Engineer: The target is an Hpt domain-containing protein from an unclassified Clostridium: MNENFKTALVEAGVDVEGSIRRFCGNEGLYEKFLMKFLADDNFDKMEPAFRDNDFDTALIAAHTLKGVSANLGINRVYEIASEIVNLIRNEKYEDAKGLYNNFENAYKEIYQIIEHEQR

The starting nanobody, numbered sequentially along its chain, is: QVQLQESGGGLVQAGGSLRLSCAASGTIYDFALMGWYRQAPGKEREFVAAITMDEYIEYADSVKGRFTISRDNAKNTVYLQMNSLKPEDTAVYYCAVFDLRERRRKWYDYWGQGTQVTVSS

This is the structural model for those sequences.
Amino acid sequence: MNENFKTALVEAGVDVEGSIRRFCGNEGLYEKFLMKFLADDNFDKMEPAFRDNDFDTALIAAHTLKGVSANLGINRVYEIASEIVNLIRNEKYEDAKGLYNNFENAYKEIYQIIEHEQR
Amino acid sequence: QVQLQESGGGLVQAGGSLRLSCAASGTIYDFALMGWYRQAPGKEREFVAAITMDEYIEYADSVKGRFTISRDNAKNTVYLQMNSLKPEDTAVYYCAVFDLRERRRKWYDYWGQGTQVTVSS
Repeated sequence: MNENFKTALVEAGVDVEGSIRRFCGNEGLYEKFLMKFLADDNFDKMEPAFRDNDFDTALIAAHTLKGVSANLGINRVYEIASEIVNLIRNEKYEDAKGLYNNFENAYKEIYQIIEHEQR
Repeated sequence: QVQLQESGGGLVQAGGSLRLSCAASGTIYDFALMGWYRQAPGKEREFVAAITMDEYIEYADSVKGRFTISRDNAKNTVYLQMNSLKPEDTAVYYCAVFDLRERRRKWYDYWGQGTQVTVSS
């Protein structure tokens, strides 16, 4: 892994070392899984789902992103996705919608770091 | 407490196929990273394949195109379809599950007992 890339991820709250351990110390393998994050389309479903009050779709997308971010060590996305999931499950729909901007900011920060490394 | 049970190993001729299964018992895990690792005699354990809940998949270069990993989330089971087997694939194959315990905010590693795969020339 490029040292600047690793540093950028760590500064964005990513648990890089813990994630590499789960991939048997294989940095290249972890990096390949990180690149798959760029092809994930679940984030793109969030804004339309909230706009249309389609909380079933929003729940599925947020829960999926929670799981993806957990496996990749993307803690900021994981924490906000987890809160969105909990709010929707407790029928606190307006509170869940209120987290969208924070979620978008956390997601886009990580997306840009990974995209920059990919070229 | 998670317990892992591998099955499907055995003796096969080169060019043959085997399908390994690993069923996880105990608490159901939505976010578990599941994988297959192998260890040949006198060698270190090596990565074979891994799959996330959302079917992000990677393989070791030595098995790409020959092995296919899959999972059945309803059964908490991970599979490894091994085609075009070579003598170099001879090893004990271990199932692994890496589970995030959200309440503890901690990852737990679970390993199976292993299943022997032997590929004769």

How does it sit?

Analyst: Its CDRs and some framework residues cover a mostly helical surface. CDR2 lies against target Phe33, Lys36 and Val68, CDR1 around target Gly67 and Asn71, and CDR3 reaches target Arg22, Lys66 and Tyr78. The structures, and whether each edit helps or hurts, are computed rather than measured.

Engineer: In CDR1, Asp30 rests against target His63. What does D30Q do?

Analyst: Predicted binding is essentially unchanged. Gln30 hydrogen-bonds to His63, apparently an even trade, so Asp30 stays.

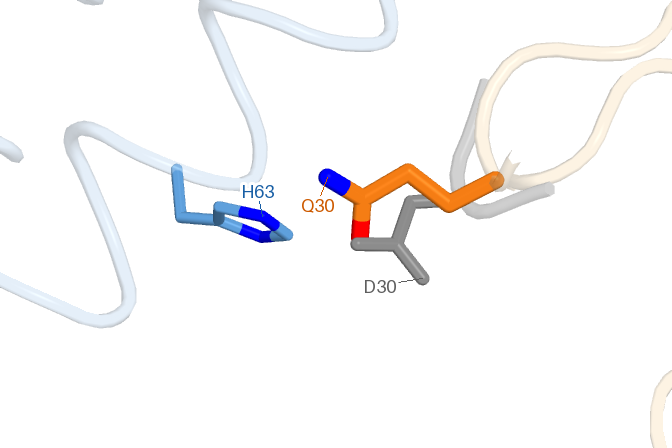
D30Q beside target His63, with the old side chain gray, the new one orange and target residues blue. In every panel, a dashed line is a polar contact in that particular model; the text goes by what most predictions agree on, which may be fewer bonds.

Engineer: Met53 in CDR2 has no lasting contact with the target. What about M53P?

Analyst: It is predicted to boost binding and becomes the baseline. Pro53 only grazes target Asn71, so contacts explain little; proline may steady the loop by restricting its backbone.

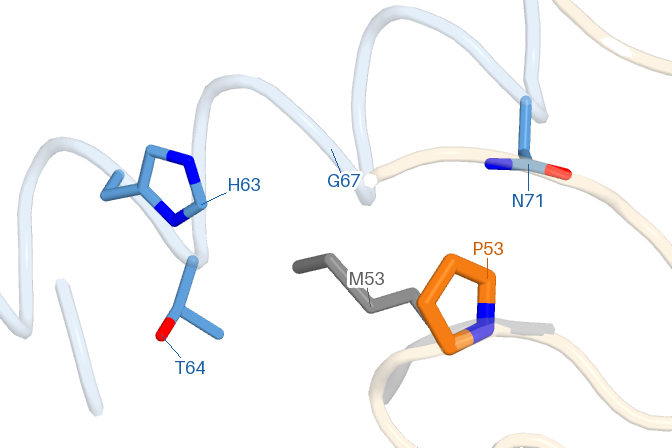
M53P with target His63, Thr64, Gly67 and Asn71.

Engineer: Leu100 in CDR3 leans on target Tyr78. And L100F?

Analyst: That is expected to reduce affinity. Phe100 touches target Ala70 as well as Tyr78, so the contacts don't account for the loss.

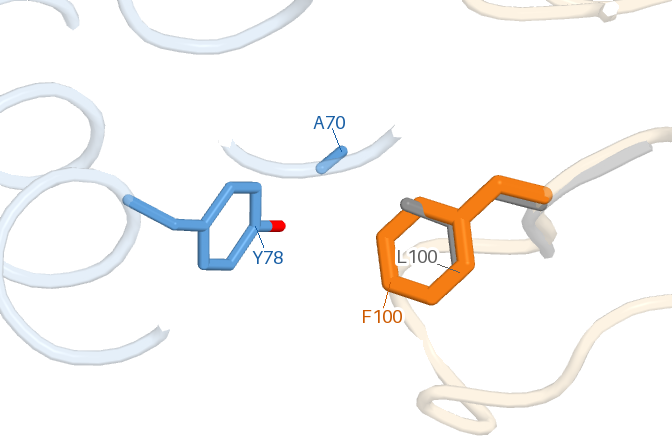
L100F with target Ala70 and Tyr78.

Engineer: Suppose L100F comes with Y56F. In CDR2, Tyr56 packs against target Phe33, Lys36, Phe37, Asp40 and Val68, and hydrogen-bonds to Asp40.

Analyst: This mutant is predicted to diminish binding sharply. Phe100 stays on Tyr78, while Phe56 lacks the hydrogen bond and keeps only Phe33 and Lys36. The ring seems less well seated, though either edit could contribute.

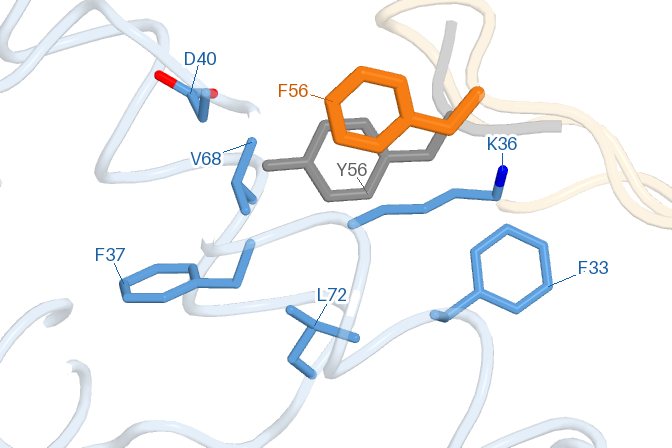
Y56F with target Phe33, Lys36, Phe37, Asp40, Val68 and Leu72.

Engineer: How about D54G with E102D? Asp54 in CDR2 touches target Val68, near the like-charged Asp40. Glu102 in CDR3 forms a salt bridge with target Lys66 and a hydrogen bond with Tyr78.

Analyst: Together they are expected to reduce affinity. Gly54 loses steady contact, while Asp102 keeps both interactions. A looser loop or a shorter reach might outweigh the relieved repulsion, but the edits can't be separated here.

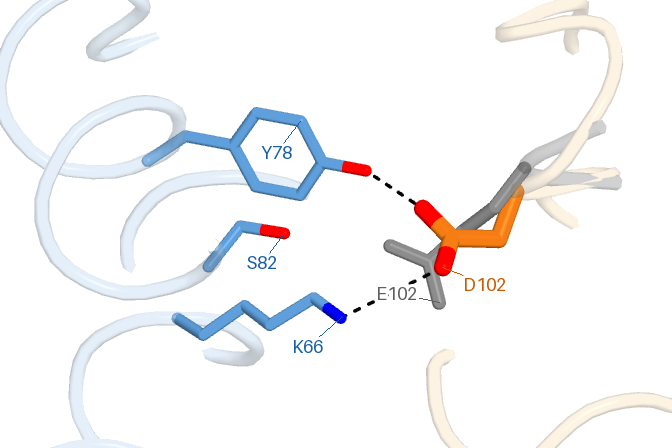
E102D with target Lys66, Tyr78 and Ser82.

Engineer: And Y56F alone, removing the hydroxyl that bonds to target Asp40?

Analyst: It is predicted to diminish binding greatly. Phe56 retains target Phe33, Lys36 and Val68 but loses Phe37 and Asp40, and binder Leu33 leaves target Arg22. In this baseline, the hydroxyl probably holds the ring in place.

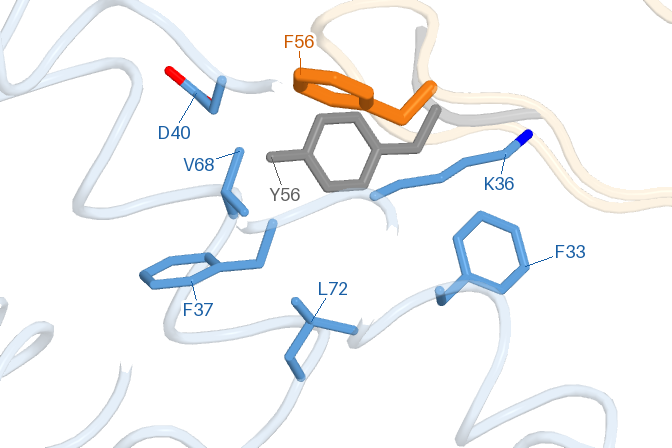
Y56F alone, with target Phe33, Lys36, Phe37, Asp40, Val68 and Leu72.

Engineer: Now pair Y56F with F31L. Phe31 in CDR1 lies over target His63, Lys66 and Gly67, its backbone hydrogen-bonded to Asn71.

Analyst: Expect the pair to reduce affinity steeply. Leu31 keeps only the backbone bond, and Phe56 loses target Phe37 and the bond to Asp40. Both sites plausibly contribute, though Y56F already brings a large predicted loss alone.

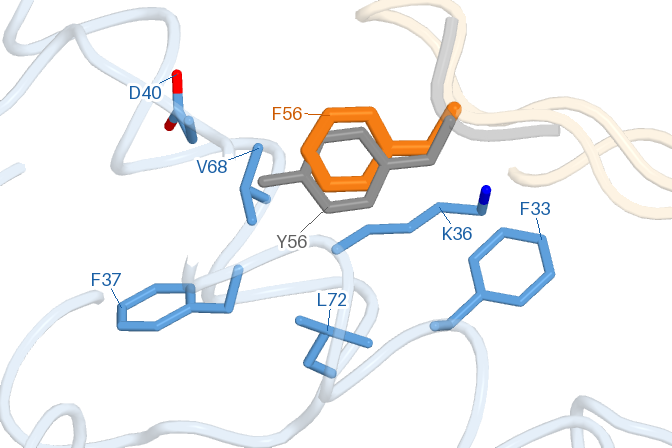
Y56F from this pair, with target Phe33, Lys36, Phe37, Asp40, Val68 and Leu72.

Engineer: What if F31W enlarges that ring over target Gly67, while L33V shortens Leu33, which rests on target Arg22 and Phe23?

Analyst: The mutant is predicted to diminish binding severely. No reliable pose emerges, so crowding by tryptophan or a gap left by valine is only a guess.

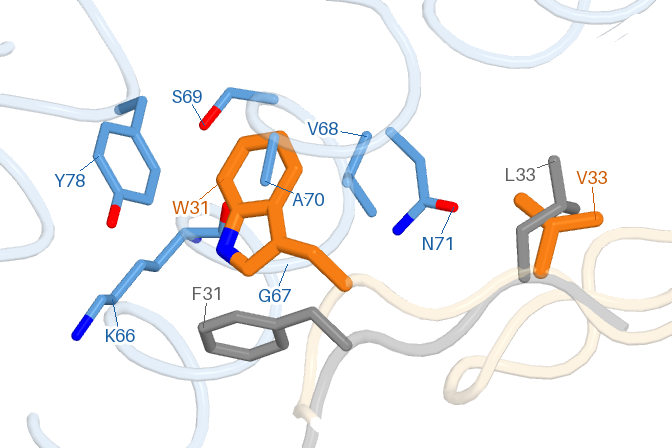
F31W and L33V laid onto the earlier design's pose, with target Lys66, Gly67, Val68, Ser69, Ala70, Asn71 and Tyr78.

Engineer: Phe98 in CDR3 packs against target Arg22. What happens with F98L plus Y56F, at the ring beside target Asp40?

Analyst: They are expected to reduce affinity heavily, and the pose is again uncertain. Given the result for Y56F alone, this says little about Leu98.

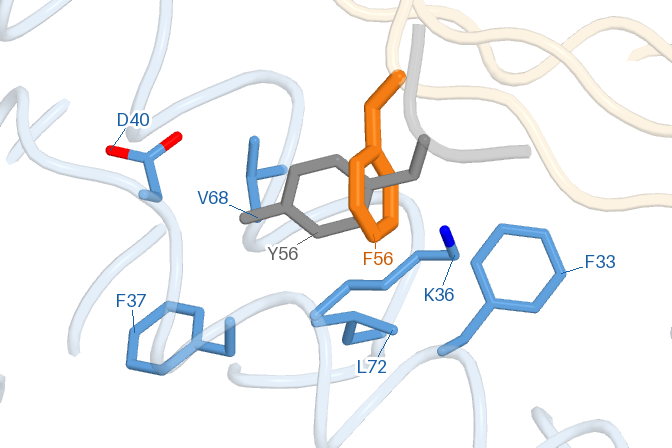
Y56F from this mutant, with target Phe33, Lys36, Phe37, Asp40, Val68 and Leu72.

Engineer: Take F31L by itself, replacing the ring over target His63, Lys66 and Gly67.

Analyst: It is predicted to diminish binding. The backbone bond to target Asn71 survives, but the packing disappears. Glycine leaves a helix surface exposed, and a flat ring probably covers it better than branched leucine.

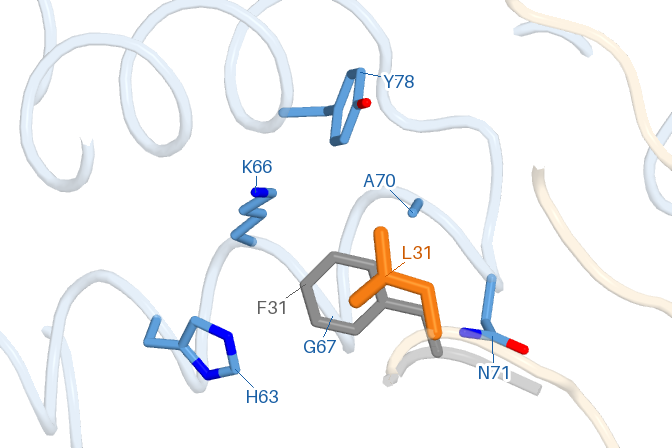
F31L with target His63, Lys66, Gly67, Ala70, Asn71 and Tyr78.

Engineer: And F31M, on the same patch?

Analyst: Methionine is also expected to reduce affinity. It keeps target Lys66, Gly67 and the bond to Asn71 but misses His63, suggesting that hydrophobicity alone can't replace phenylalanine's shape.

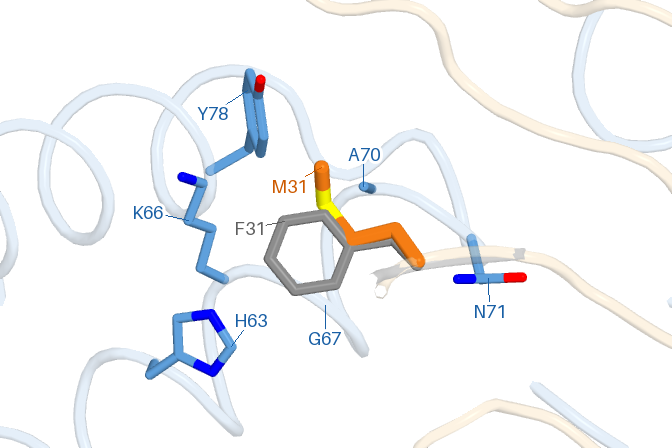
F31M with target His63, Lys66, Gly67, Ala70, Asn71 and Tyr78.

Engineer: Asp109 in CDR3 forms a salt bridge with target Arg21. What does D109N do?

Analyst: The edit is predicted to diminish binding. Asn109 makes no steady contact, and binder Leu33 slips off target Arg22. The amide is similar in size, so the missing charge is the likely cause.

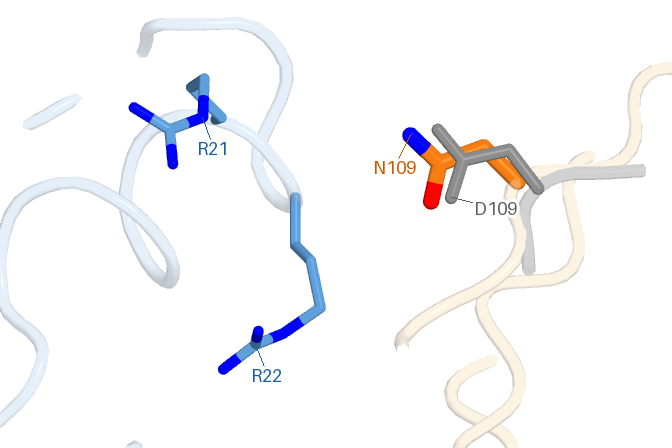
D109N with target Arg21 and Arg22.

Engineer: Thr52 in CDR2 touches target Phe33 and Asn71. What about T52I with Y56F, which again removes the bond to target Asp40?

Analyst: This pair is predicted to boost binding greatly, and both edits join Pro53 in the baseline. Ile52 adds target Val68, and Phe56 keeps all of tyrosine's packing. Binder Phe31 trades target Lys66 for Thr64, binder Leu33 gains a backbone bond to Asn71, binder Phe98 reaches Cys24, and binder Asp54 leaves Val68.

Engineer: Why does Phe56 behave differently now?

Analyst: Isoleucine probably completes a hydrophobic cluster around target Phe33 and Val68, seating the ring without its hydroxyl. T52I never appears alone, so the gain belongs to the pair.

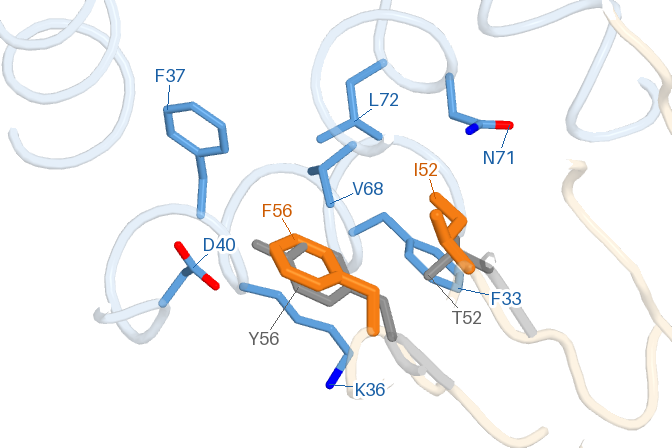
T52I and Y56F with target Phe33, Lys36, Phe37, Asp40, Val68, Asn71 and Leu72.

Engineer: On this baseline, how does E102D fare alone? Glu102 still bonds to target Lys66 and Tyr78.

Analyst: It is expected to reduce affinity substantially. Asp102 loses both partners. CDR1 also shifts: binder Phe31 trades target His63 and Thr64 for Ala70, binder Asp30 bonds to His63, and binder Leu33 loses its bond to Asn71. Aspartate did reach in the earlier mutant, so glutamate's length probably makes these contacts easier to hold.

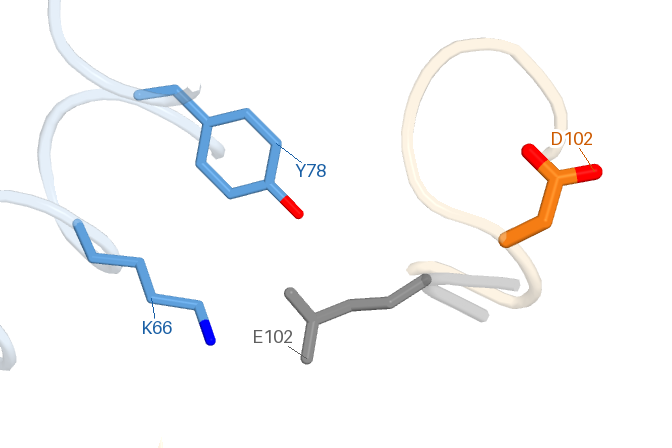
E102D with target Lys66 and Tyr78.

Engineer: Leu100 now only brushes target Ala70 and Tyr78. What does L100F do here?

Analyst: Predicted affinity stays level. Phe100 packs against both, but the added contact brings no gain on either baseline, so Leu100 remains.

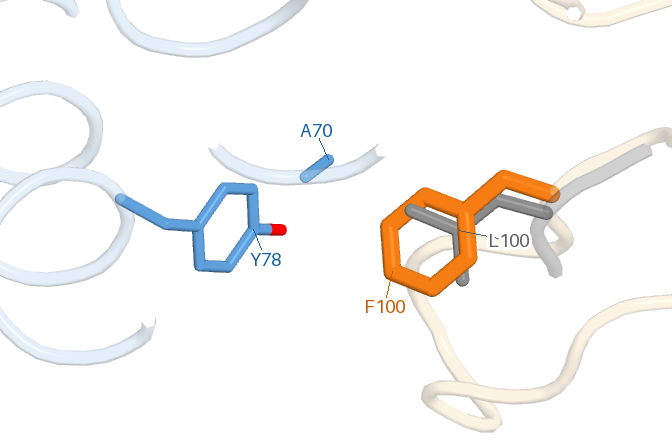
L100F on this baseline, with target Ala70 and Tyr78.

Engineer: Ala50 in CDR2 touches target Phe33. And A50Y?

Analyst: Binding is predicted to hold steady, and Ala50 stays. Tyr50 packs against target Phe23, Leu29 and Phe33 and hydrogen-bonds to the Arg22 backbone. However, binder Phe98 loses target Cys24, and binder Glu55 nears target Asp40 and Asp41, which may cancel the benefit.

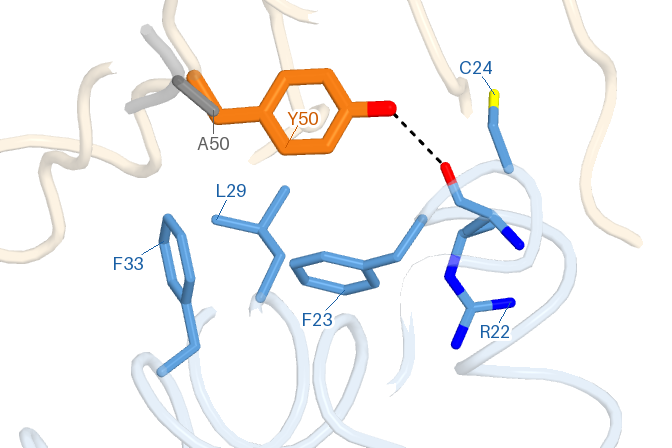
A50Y with target Arg22, Phe23, Cys24, Leu29 and Phe33.

Engineer: Trp107 in CDR3 lies against target Arg22, Ala70 and Asn71. What about W107E?

Analyst: That is expected to reduce affinity drastically. Glu107 forms a salt bridge with Arg22 but gives up the packing. Binder Arg105 loses its bridge to target Glu79, and binder Glu55 approaches target Asp40, although binder Leu100 settles on Ala70. A charge pair seems a poor substitute for the broad indole.

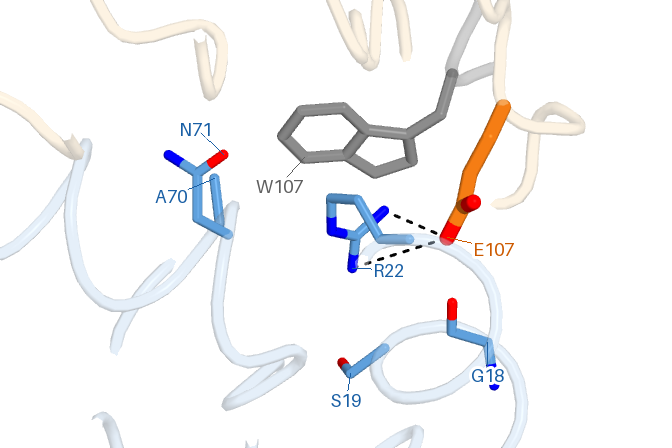
W107E with target Gly18, Ser19, Arg22, Ala70 and Asn71.

Engineer: Tyr29 in CDR1 rests on target Ala70. What does Y29W do?

Analyst: It leaves predicted binding about the same. Trp29 adds target Gly67, but binder Leu33 loses its backbone bond to Asn71, perhaps offsetting that. Tyr29 stays.

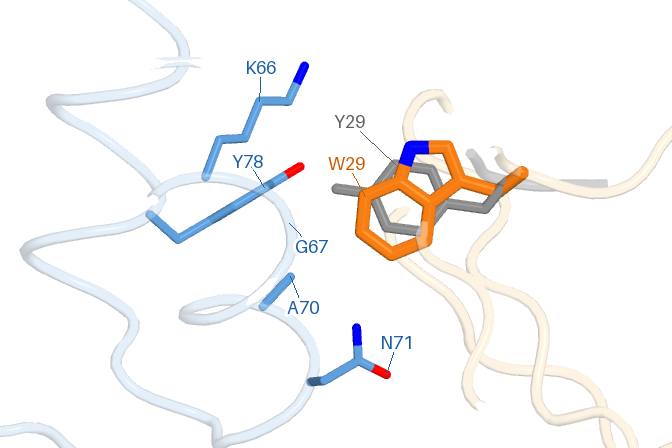
Y29W with target Lys66, Gly67, Ala70, Asn71 and Tyr78.

Engineer: Which design is best overall?

Analyst: The one carrying T52I, M53P and Y56F. Its interface is modelled with confidence, and it is predicted to bind far better than the start: QVQLQESGGGLVQAGGSLRLSCAASGTIYDFALMGWYRQAPGKEREFVAAIIPDEFIEYADSVKGRFTISRDNAKNTVYLQMNSLKPEDTAVYYCAVFDLRERRRKWYDYWGQGTQVTVSS

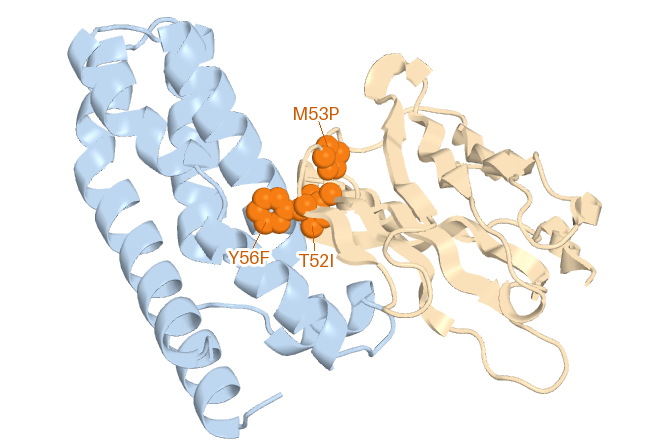
The final complex, with the target pale blue, the binder pale orange and side chains that differ from the start as orange spheres.

Engineer: What does this target want from a binder?

Analyst: The predictions favor hydrophobic packing around target Phe33, Phe37 and Val68, supplied by binder Ile52 and Phe56 together, with Pro53 in the loop. They favor aromatic faces at binder Phe31, over target Gly67, and binder Trp107, against target Arg22, Ala70 and Asn71. Binder position 102 wants a long acid for target Lys66 and Tyr78, and Asp109 is worth keeping, judging by the earlier baseline.

They argue against Phe56 while position 52 is threonine, leucine or methionine at 31, aspartate at 102, and trading Trp107 for glutamate. Larger rings at binder positions 29, 50 and 100 add contacts without improving predicted binding.